Interviewer: A phenylalanine juts from a helix at the centre of this site on our target, a hemin receptor from a Verrucomicrobiae bacterium.

The target's sequence is: MIATELGVEPPDSEQVKLVKTCWKTLAGRRAEMVRCFYGRLFELEPSLKGSLFRDTDMEQQGKKLEDTLSFVVKGLDHFEFLVPAVGHLGQRHLEYGVKDGHYELLREALLDALRSTLGDGFGVPESGAWGATYDFLAAIMKQGPSAPARTVPGIDG

The starting minibinder, 75 residues long, is: SEEEKEELEDFRELAEAGMGLFLDAGMSEKDFKKLLELMKKVVSESLKEAAEEIIKKVLERYREEFKKIYGEEAQ

The two are predicted to dock like this:
């Protein structure tokens, strides 16, 4: 149901495991990863620093991203509430002026930051798992709070 | 059972992570309560009473922390 209505497949169970392992490995270094993320984001699109992030406390913003990612990673086994929560987060992004094209920049910056921080622990399987997870969540965020929460009939069997 | 203890601990951890997320975003207590109720729906029936007790404690903490961060009494 979710994948059909969104047009994006959710990460499979192996990909979820890879994402959780990466996040666990980053314990103690998540602030570093987040700083890399914003550094890369502003390299990709310098105008964002003067627009979306104008007058933003970047240290506080970084902590918000850490908390968001922690909740998302922990919720990957619980789509029933993860989807509504992420949809609500997408609505907040829309209220801040975040546009669909920004999600592509955010994707690139995130993968680059993970790669930079995890090094050899972030190969092709890890990059694929995080990309698939991000694409799924970004699709939900673009839908907002009205993202479909109904299960498809095939779930019963 | 050991599986039920693990399930309840997972619920607690997710509720606390969600609290941090929603507090940082300035989301209303009403919206956070909706999230917690959705999370309770996926818990095993035998654990719903325990999950409800966790929800009550987490919502109380949410209200207190929201006031600390945003000073809502001035609004």
């Amino acid at each position: 149901m979710i994948a059909t209505e969104l047009g994006v497949e959710p990460p499979d169970s192996e990909q979820v495991k890879l994402v959780k392992t990466c996040w666990k490995t980053l314990a103690g270094r998540r602030a570093e990863m987040v700083r890399c993320f914003y550094g890369r984001l502003f390299e990709l699109e310098p105008s964002l620093k003067g627009s979306l992030f104008r007058d933003t406390d970047m240290e506080q913003q970084g902590k918000k991203l850490e908390d968001t990612l922690s909740f998302v990673v922990k919720g990957l086994d619980h789509f029933e509430f993860l989807v509504p929560a992420v949809g609500h987060l997408g609505q907040r992004h829309l209220e801040y002026g975040v546009k669909d094209g920004h999600y592509e920049l955010l994707r690139e910056a995130l993968l680059d930051a993970l790669r930079s921080t995890l090094g050899d622990g972030f190969g092709v399987p890890e990059s694929g798992a995080w990309g698939a997870t991000y694409d799924f969540l970004a699709a939900i965020m673009k839908q907002g709070p009205s993202a479909p929460a109904r299960t498809v009939p095939g779930i019963d069997g | 059972s050991e599986e039920e203890k693990e399930e309840l601990e997972d619920f607690r951890e997710l509720a606390e992570a969600g609290m941090g997320l929603f507090l940082d975003a300035g989301m209303s207590e009403k919206d956070f309560k909706k999230l917690l109720e959705l999370m309770k729906k996926v818990v095993s029936e035998s654990l719903k009473e325990a999950a409800e007790e966790i929800i009550k404690k987490v919502l109380e903490r949410y209200r207190e922390e929201f006031k600390k961060i945003y000073g809502e009494e001035a609004q």

What kind of evidence do we have?

Designer: Every structure and outcome here is computed, and none has been confirmed by experiment. Each round makes substitutions in the incumbent, the best binder so far.

Interviewer: Leucine 14, on the binder's first helix, touches target Lys74, His78 and Phe81; leucine 38, on its second, touches target Pro84. Does changing both to tryptophan improve recognition?

Designer: No, predicted recognition is about the same, so both leucines stay. Trp14 hydrogen-bonds to the backbone of target Phe71 and reaches Gly75 but leaves His78, while Trp38 shifts to target Phe81. Gains and losses may cancel.

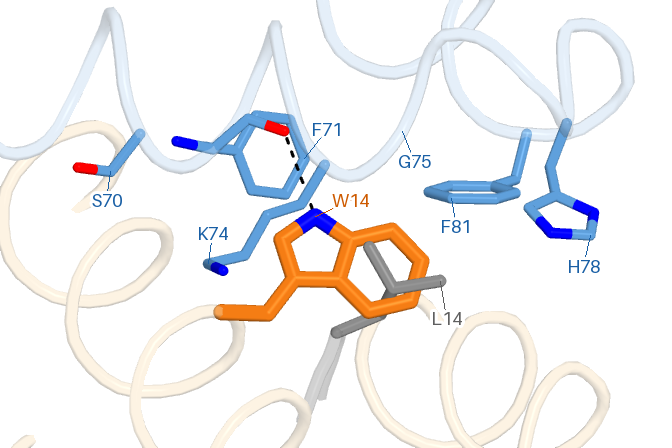
Leucine 14 to tryptophan, with the old side chain gray, the new one orange, and target residues including Phe71, Lys74 and Phe81 blue. Here and below, any dashes link polar atoms that lie close in one sampled model; the text goes by what most predictions agree on, which may be fewer bonds.

Interviewer: Binder Gly20 grazes target Asp67, and Leu21 rests on target Thr68 and Phe71. Could glycine 20 to alanine with leucine 21 to asparagine weaken the interaction?

Designer: Unlikely; it is predicted to stay similar, and the incumbent remains. The variant's placement is uncertain, so contacts cannot explain why the polar replacement seems tolerated.

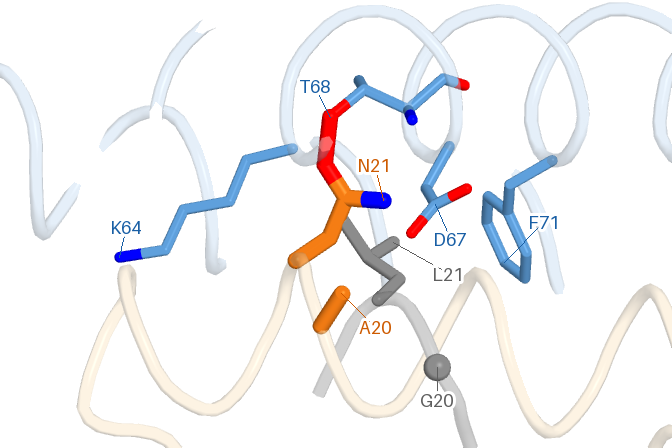
Leucine 21 to asparagine and glycine 20 to alanine, near target Asp67, Thr68 and Phe71.

Interviewer: Binder Asp24 meets target Lys64, and Met27, in the binder's loop, meets target His88. Which way does binding move with aspartate 24 to tyrosine, methionine 27 to threonine and, back beside target Phe81, leucine 14 to threonine?

Designer: Nowhere; predicted binding stays about flat, and nothing is kept. Again, there is no reliable arrangement to interpret.

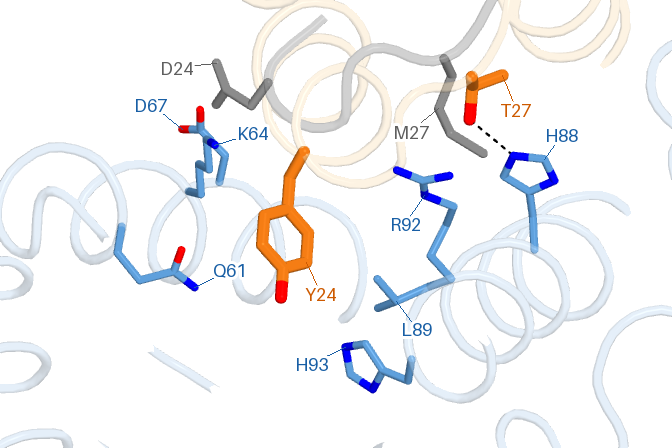
Aspartate 24 to tyrosine and methionine 27 to threonine, near target Lys64, His88 and Arg92.

Interviewer: Does aspartate 24 to tyrosine alone, at that contact with target Lys64, improve recognition?

Designer: No, modelled recognition is essentially unaffected, so Asp24 stays. The tyrosine keeps target Lys64 and adds Gln60, but lying against flexible polar side chains may be worth little.

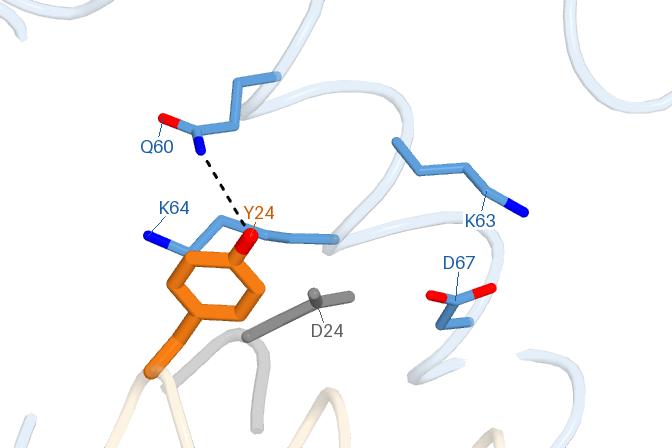
Aspartate 24 to tyrosine, beside target Gln60 and Lys64.

Interviewer: Binder Phe22 and Met27 both touch target His88, while Leu14 lies against target Lys74, His78 and Phe81. Could leucine 14 to alanine, phenylalanine 22 to valine and methionine 27 to leucine weaken the interaction?

Designer: Yes, they are predicted to weaken it, and are dropped. Smaller side chains plausibly bury less nonpolar surface, but the geometry is uncertain and no single substitution can be blamed.

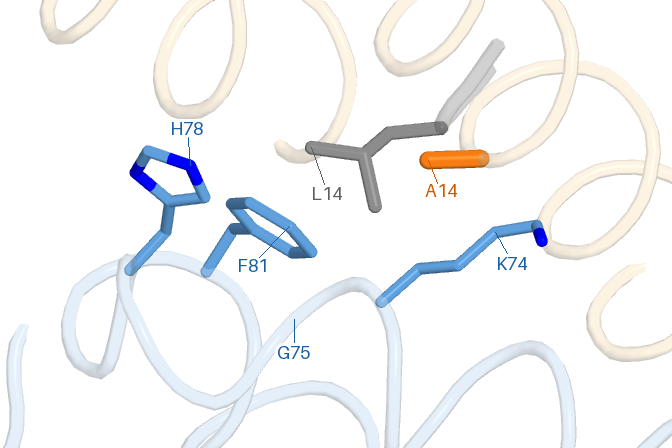
Leucine 14 to alanine, beside target Lys74, His78 and Phe81.

Interviewer: Binder Glu13 forms a salt bridge with target Lys74, which Leu14 also touches. Where does binding go with glutamate 13 to tyrosine and leucine 14 to alanine?

Designer: Downward in the prediction, so the starting design holds. The new contacts are unresolved. Alanine 14 appears in both setbacks, though here losing the charge pair could also matter.

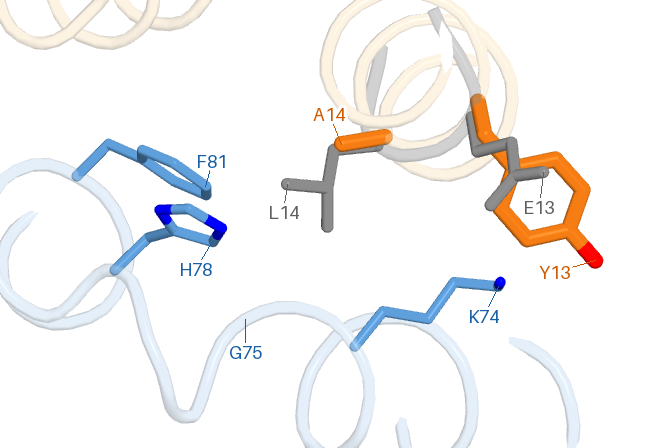
Leucine 14 to alanine and glutamate 13 to tyrosine, overlaid on the earlier design's pose near target Lys74 and Phe81.

Interviewer: On the binder's first helix, Gly18 only brushes target Phe71, and Phe22 leans on target His88. Does glycine 18 to alanine with phenylalanine 22 to tyrosine improve recognition?

Designer: Yes, predicted recognition improves, and this becomes the incumbent. Ala18 settles against target Phe71, while Tyr22 touches target Ala85 and hydrogen-bonds to His88. Alanine favors a helix more than glycine does, and the hydroxyl gives histidine a polar partner; either could contribute.

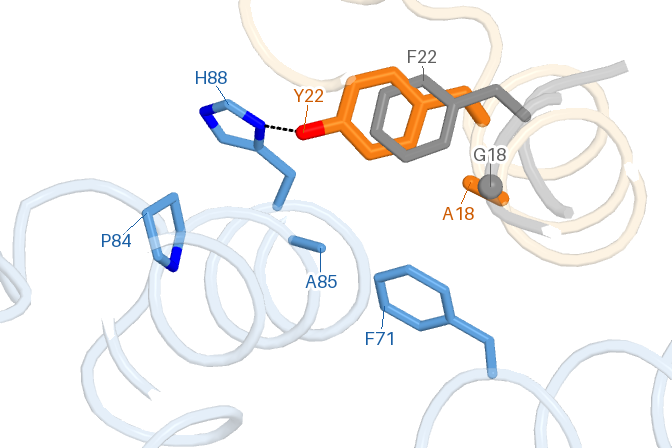
Phenylalanine 22 to tyrosine and glycine 18 to alanine, with target Phe71, Ala85 and His88.

Interviewer: Now Ala18 sits on target Phe71, Ala25 makes a backbone hydrogen bond to target Arg92, and second-helix Val42 touches target His78. Could alanine 18 to tryptophan, alanine 25 to glutamine and valine 42 to asparagine weaken the interaction?

Designer: Yes, the predicted loss is large, and all are discarded. No dependable structure emerges. Tryptophan may overcrowd a space that suits a methyl group, but its effect is not isolated.

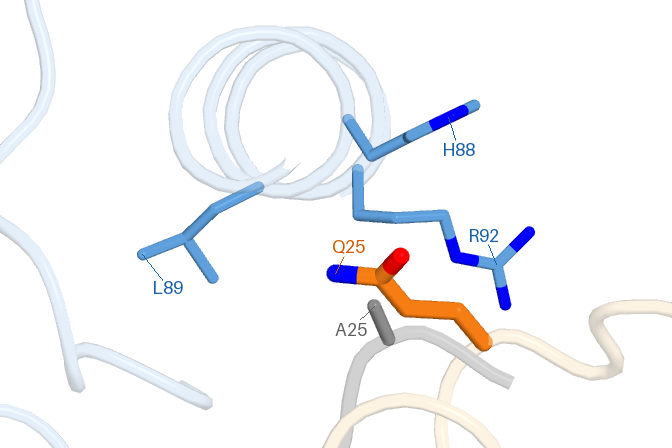
Alanine 25 to glutamine, near target His88, Leu89 and Arg92.

Interviewer: Binder Ala17 touches target Asp67 and Phe71, and Leu21 now meets target Thr68, Phe71, Ala85 and Leu89. Which direction does binding move with alanine 17 to leucine and leucine 21 to isoleucine?

Designer: Sharply upward, by prediction, and both carry forward. Leu17 spans target Asp67, Ser70, Phe71 and Lys74. Ile21 keeps its predecessor's partners except Ala85, and binder Leu35 leaves target Phe71. Leucine probably fills space that alanine left empty, though the gain belongs to the pair.

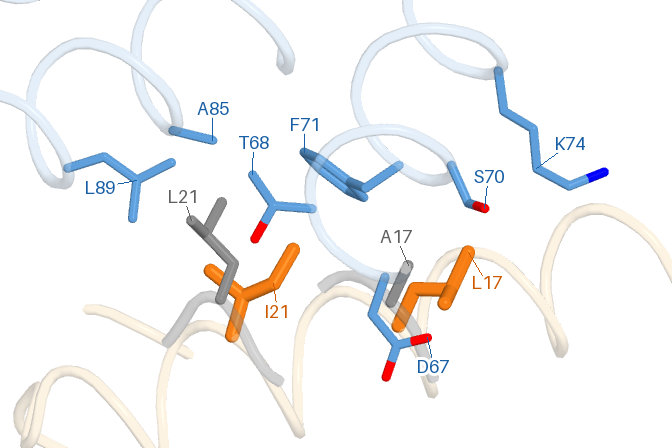
Leucine 21 to isoleucine and alanine 17 to leucine, with target Asp67, Thr68, Phe71 and Leu89.

Interviewer: Binder Asp24 now forms a salt bridge with target Lys64, and Ala25 still bonds to target Arg92. Does aspartate 24 to leucine with alanine 25 to serine improve recognition?

Designer: No, computed recognition worsens greatly, so neither stays. Leu24 touches target Lys64 without pairing charges, Ser25 trades target Arg92 for His88 and Leu89, and Glu13 loses its packing against target Lys74. Giving up both polar links probably hurts.

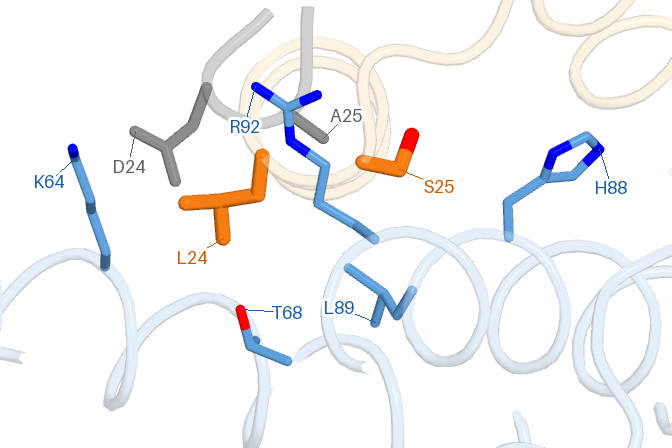
Aspartate 24 to leucine and alanine 25 to serine, with target Lys64, His88 and Arg92.

Interviewer: Binder Glu13 pairs with target Lys74, at the edge of Leu17's patch. Could glutamate 13 to methionine and leucine 17 to methionine weaken the interaction?

Designer: Yes, weaker binding is expected, and the incumbent stands. Met13 finds no lasting partner, and Met17 covers the same patch minus target Asp67. The missing salt bridge is a plausible cause, as is a poorer fit at 17.

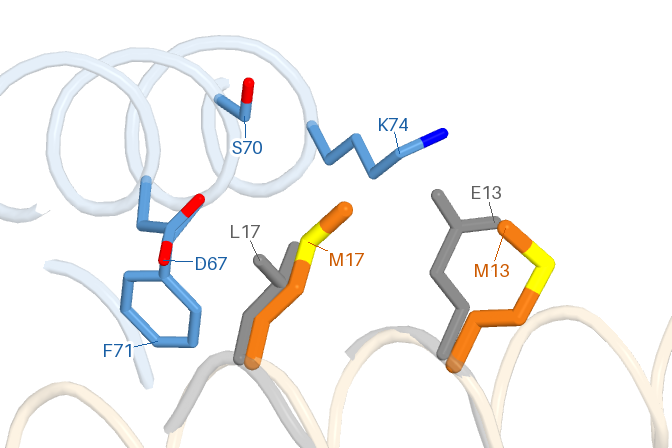
Leucine 17 to methionine and glutamate 13 to methionine, with target Asp67, Phe71 and Lys74.

Interviewer: Binder Ala25 rests against target Arg92 as well as bonding to it. Which way does binding move with alanine 25 to methionine?

Designer: Upward in the prediction, making a new incumbent. Met25 preserves both interactions and adds target His88 and Leu89. Its flexible, nonpolar chain seems to reach more surface without disturbing the backbone hydrogen bond.

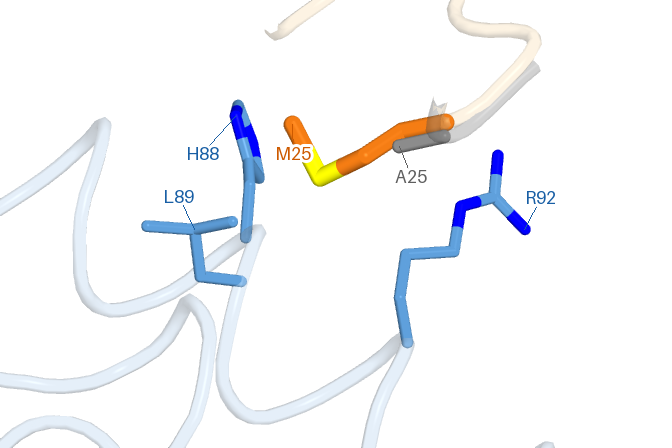
Alanine 25 to methionine, with target His88, Leu89 and Arg92.

Interviewer: Binder Val42 touches target His78 and Phe81, whereas binder Gly20 and Ala74 have no consistent partners. Do glycine 20 to lysine, valine 42 to threonine and alanine 74 to proline improve recognition?

Designer: Yes, modelled recognition improves, and all three are kept. Lys20 just skims target Asp67, Thr42 retains valine's contacts, and Pro74, in the binder's tail, makes no steady contact. These contacts don't explain the gain.

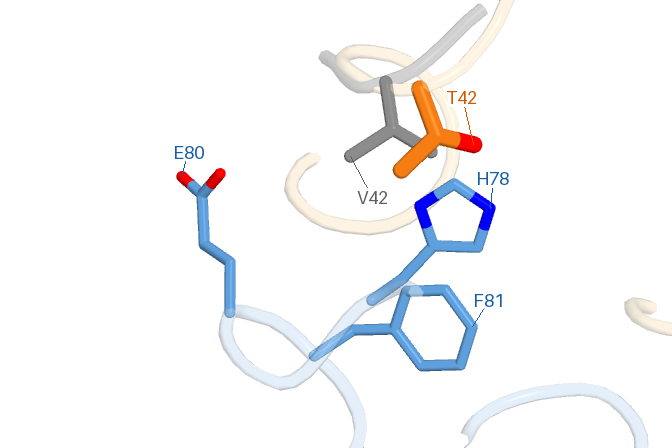
Valine 42 to threonine, near target His78, Glu80 and Phe81.

Interviewer: Binder Leu14 and Leu17 share target Phe71 and Lys74, and Tyr22 bonds to target His88. Could leucine 14 to phenylalanine, leucine 17 to isoleucine and tyrosine 22 to phenylalanine weaken the interaction?

Designer: Yes, severely in the prediction, so none is adopted. Phe14 adds target Gly75, but Ile17 holds only target Phe71, and Phe22 leaves target His88 for Phe71, Ala85 and Leu89. Narrower coverage at 17 and the lost hydrogen bond may outweigh the new packing.

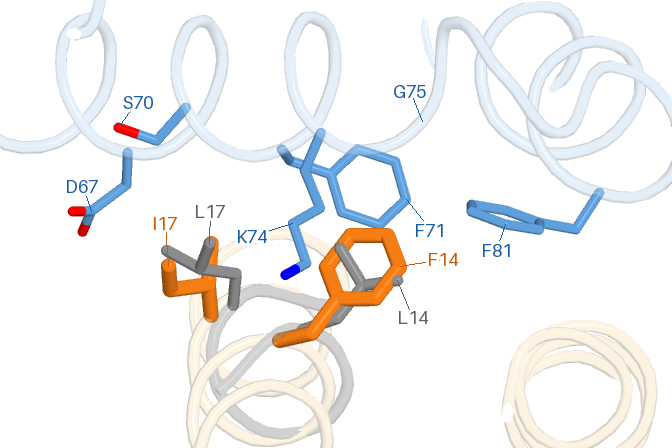
Leucine 14 to phenylalanine and leucine 17 to isoleucine, with target Phe71, Lys74 and Gly75.

Interviewer: Binder Met25 covers target His88, Leu89 and Arg92, and second-helix Met39 meets target Phe81. Where does binding go with methionine 25 to phenylalanine and methionine 39 to leucine?

Designer: Steeply downward, as computed, so both methionines stay. Phe25 swaps target His88 for His93 while keeping the backbone bond, and Leu39 still meets target Phe81. Some contacts appear elsewhere, but Leu14 loses target Phe71 and Thr42 loses target Phe81, suggesting that the binder sits differently.

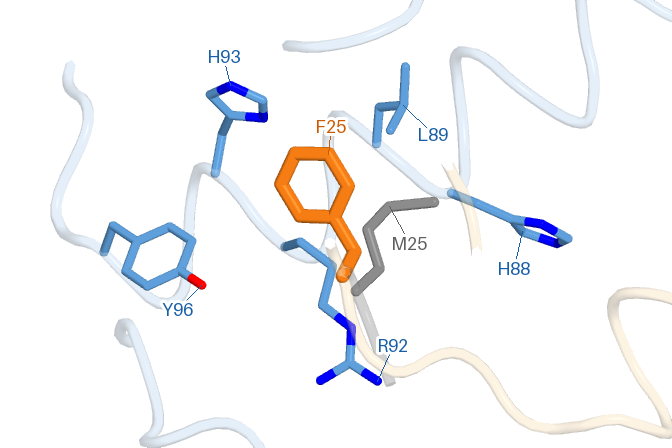
Methionine 25 to phenylalanine, with target His88, Arg92 and His93.

Interviewer: Binder Met25 and Met27 both lie against target His88. Does methionine 25 to phenylalanine with methionine 27 to serine improve recognition?

Designer: No, predicted recognition is far worse, and the incumbent holds. This variant cannot be placed reliably. Phe25 again accompanies a large loss, though shortening the loop side chain may contribute.

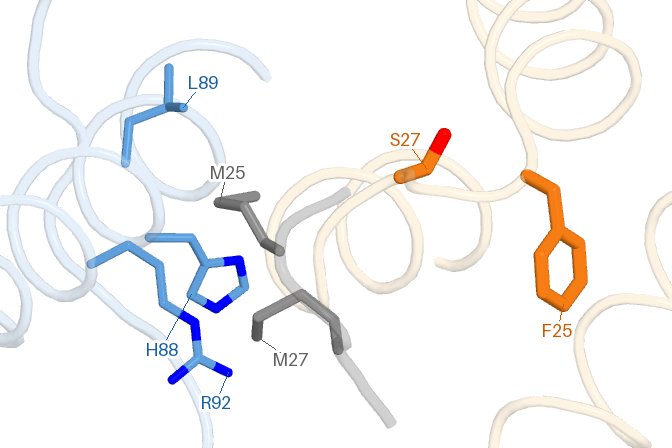
Methionine 25 to phenylalanine and methionine 27 to serine, overlaid on the earlier design's pose near target His88, Leu89 and Arg92.

Interviewer: Binder Leu17 reaches from target Asp67 to Lys74, and Met25 from target His88 to Arg92. Could leucine 17 to valine with methionine 25 to tyrosine weaken the interaction?

Designer: Yes, a large loss is predicted, and both are set aside. Val17 touches only target Phe71. Tyr25 gains target His93 and Tyr96 but leaves His88, while the binder's loop picks up target Arg92. The additions apparently cannot replace what leucine and methionine supply.

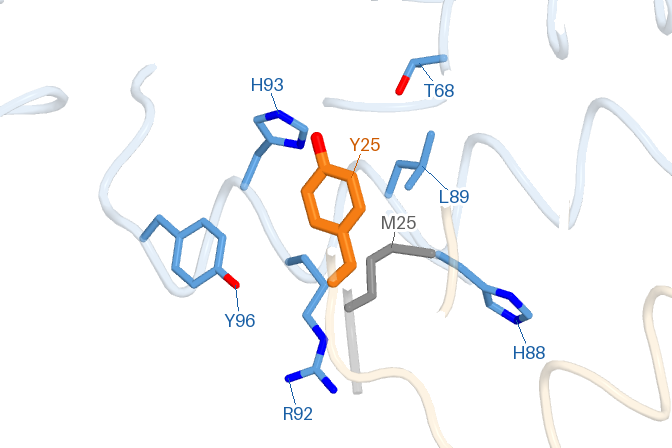
Methionine 25 to tyrosine, with target His88, Arg92, His93 and Tyr96.

Interviewer: Binder Leu17 lies across target Ser70 and Phe71, between Asp67 and Lys74. Which direction does binding move with leucine 17 to arginine?

Designer: Downward, by prediction, so leucine stays. Arg17 forms a salt bridge with target Asp67 but leaves Lys74, and binder Glu13 loses its own bridge to that lysine. The new charge pair seems to come at the expense of an existing one.

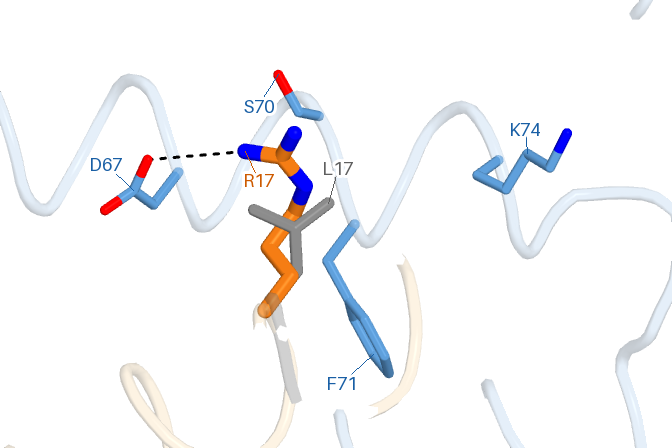
Leucine 17 to arginine, with target Asp67, Ser70, Phe71 and Lys74.

Interviewer: Which design comes out best overall?

Designer: The one carrying Leu17, Ala18, Lys20, Ile21, Tyr22, Met25, Thr42 and Pro74. It is predicted to bind far better than the start, with a confidently modelled interface.

Its sequence is: SEEEKEELEDFRELAELAMKIYLDMGMSEKDFKKLLELMKKTVSESLKEAAEEIIKKVLERYREEFKKIYGEEPQ

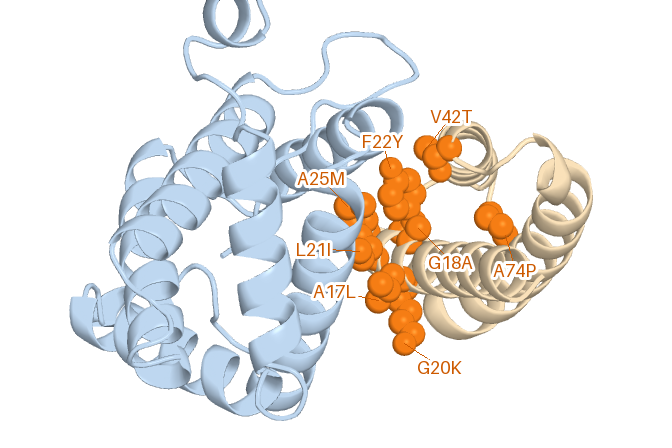
The final complex, with the target pale blue, the binder pale orange, and side chains that differ from the start as orange spheres.

Interviewer: So what does this target want from a binder?

Designer: The predictions favor nonpolar side chains around target Phe71: binder Leu14, Leu17, a small Ala18 and Ile21. The binder's second helix covers target Phe81 with Leu35, Leu38, Met39 and Thr42. At target His88, they favor a hydrogen-bonding tyrosine at binder position 22 and flexible methionines at 25 and 27, with the backbone bond from 25 to target Arg92 intact. Salt bridges border this core, joining binder Glu13, Asp24 and Lys41 to target Lys74, Lys64 and Glu80, respectively.

They disfavor arginine at binder position 17. Less certainly, because these substitutions come with others, they also disfavor valine, isoleucine or methionine there, alanine at 14, tryptophan at 18, aromatic or polar side chains at 25, and removing Glu13's charge or Tyr22's hydroxyl. Added reach looks most useful when the existing polar links survive.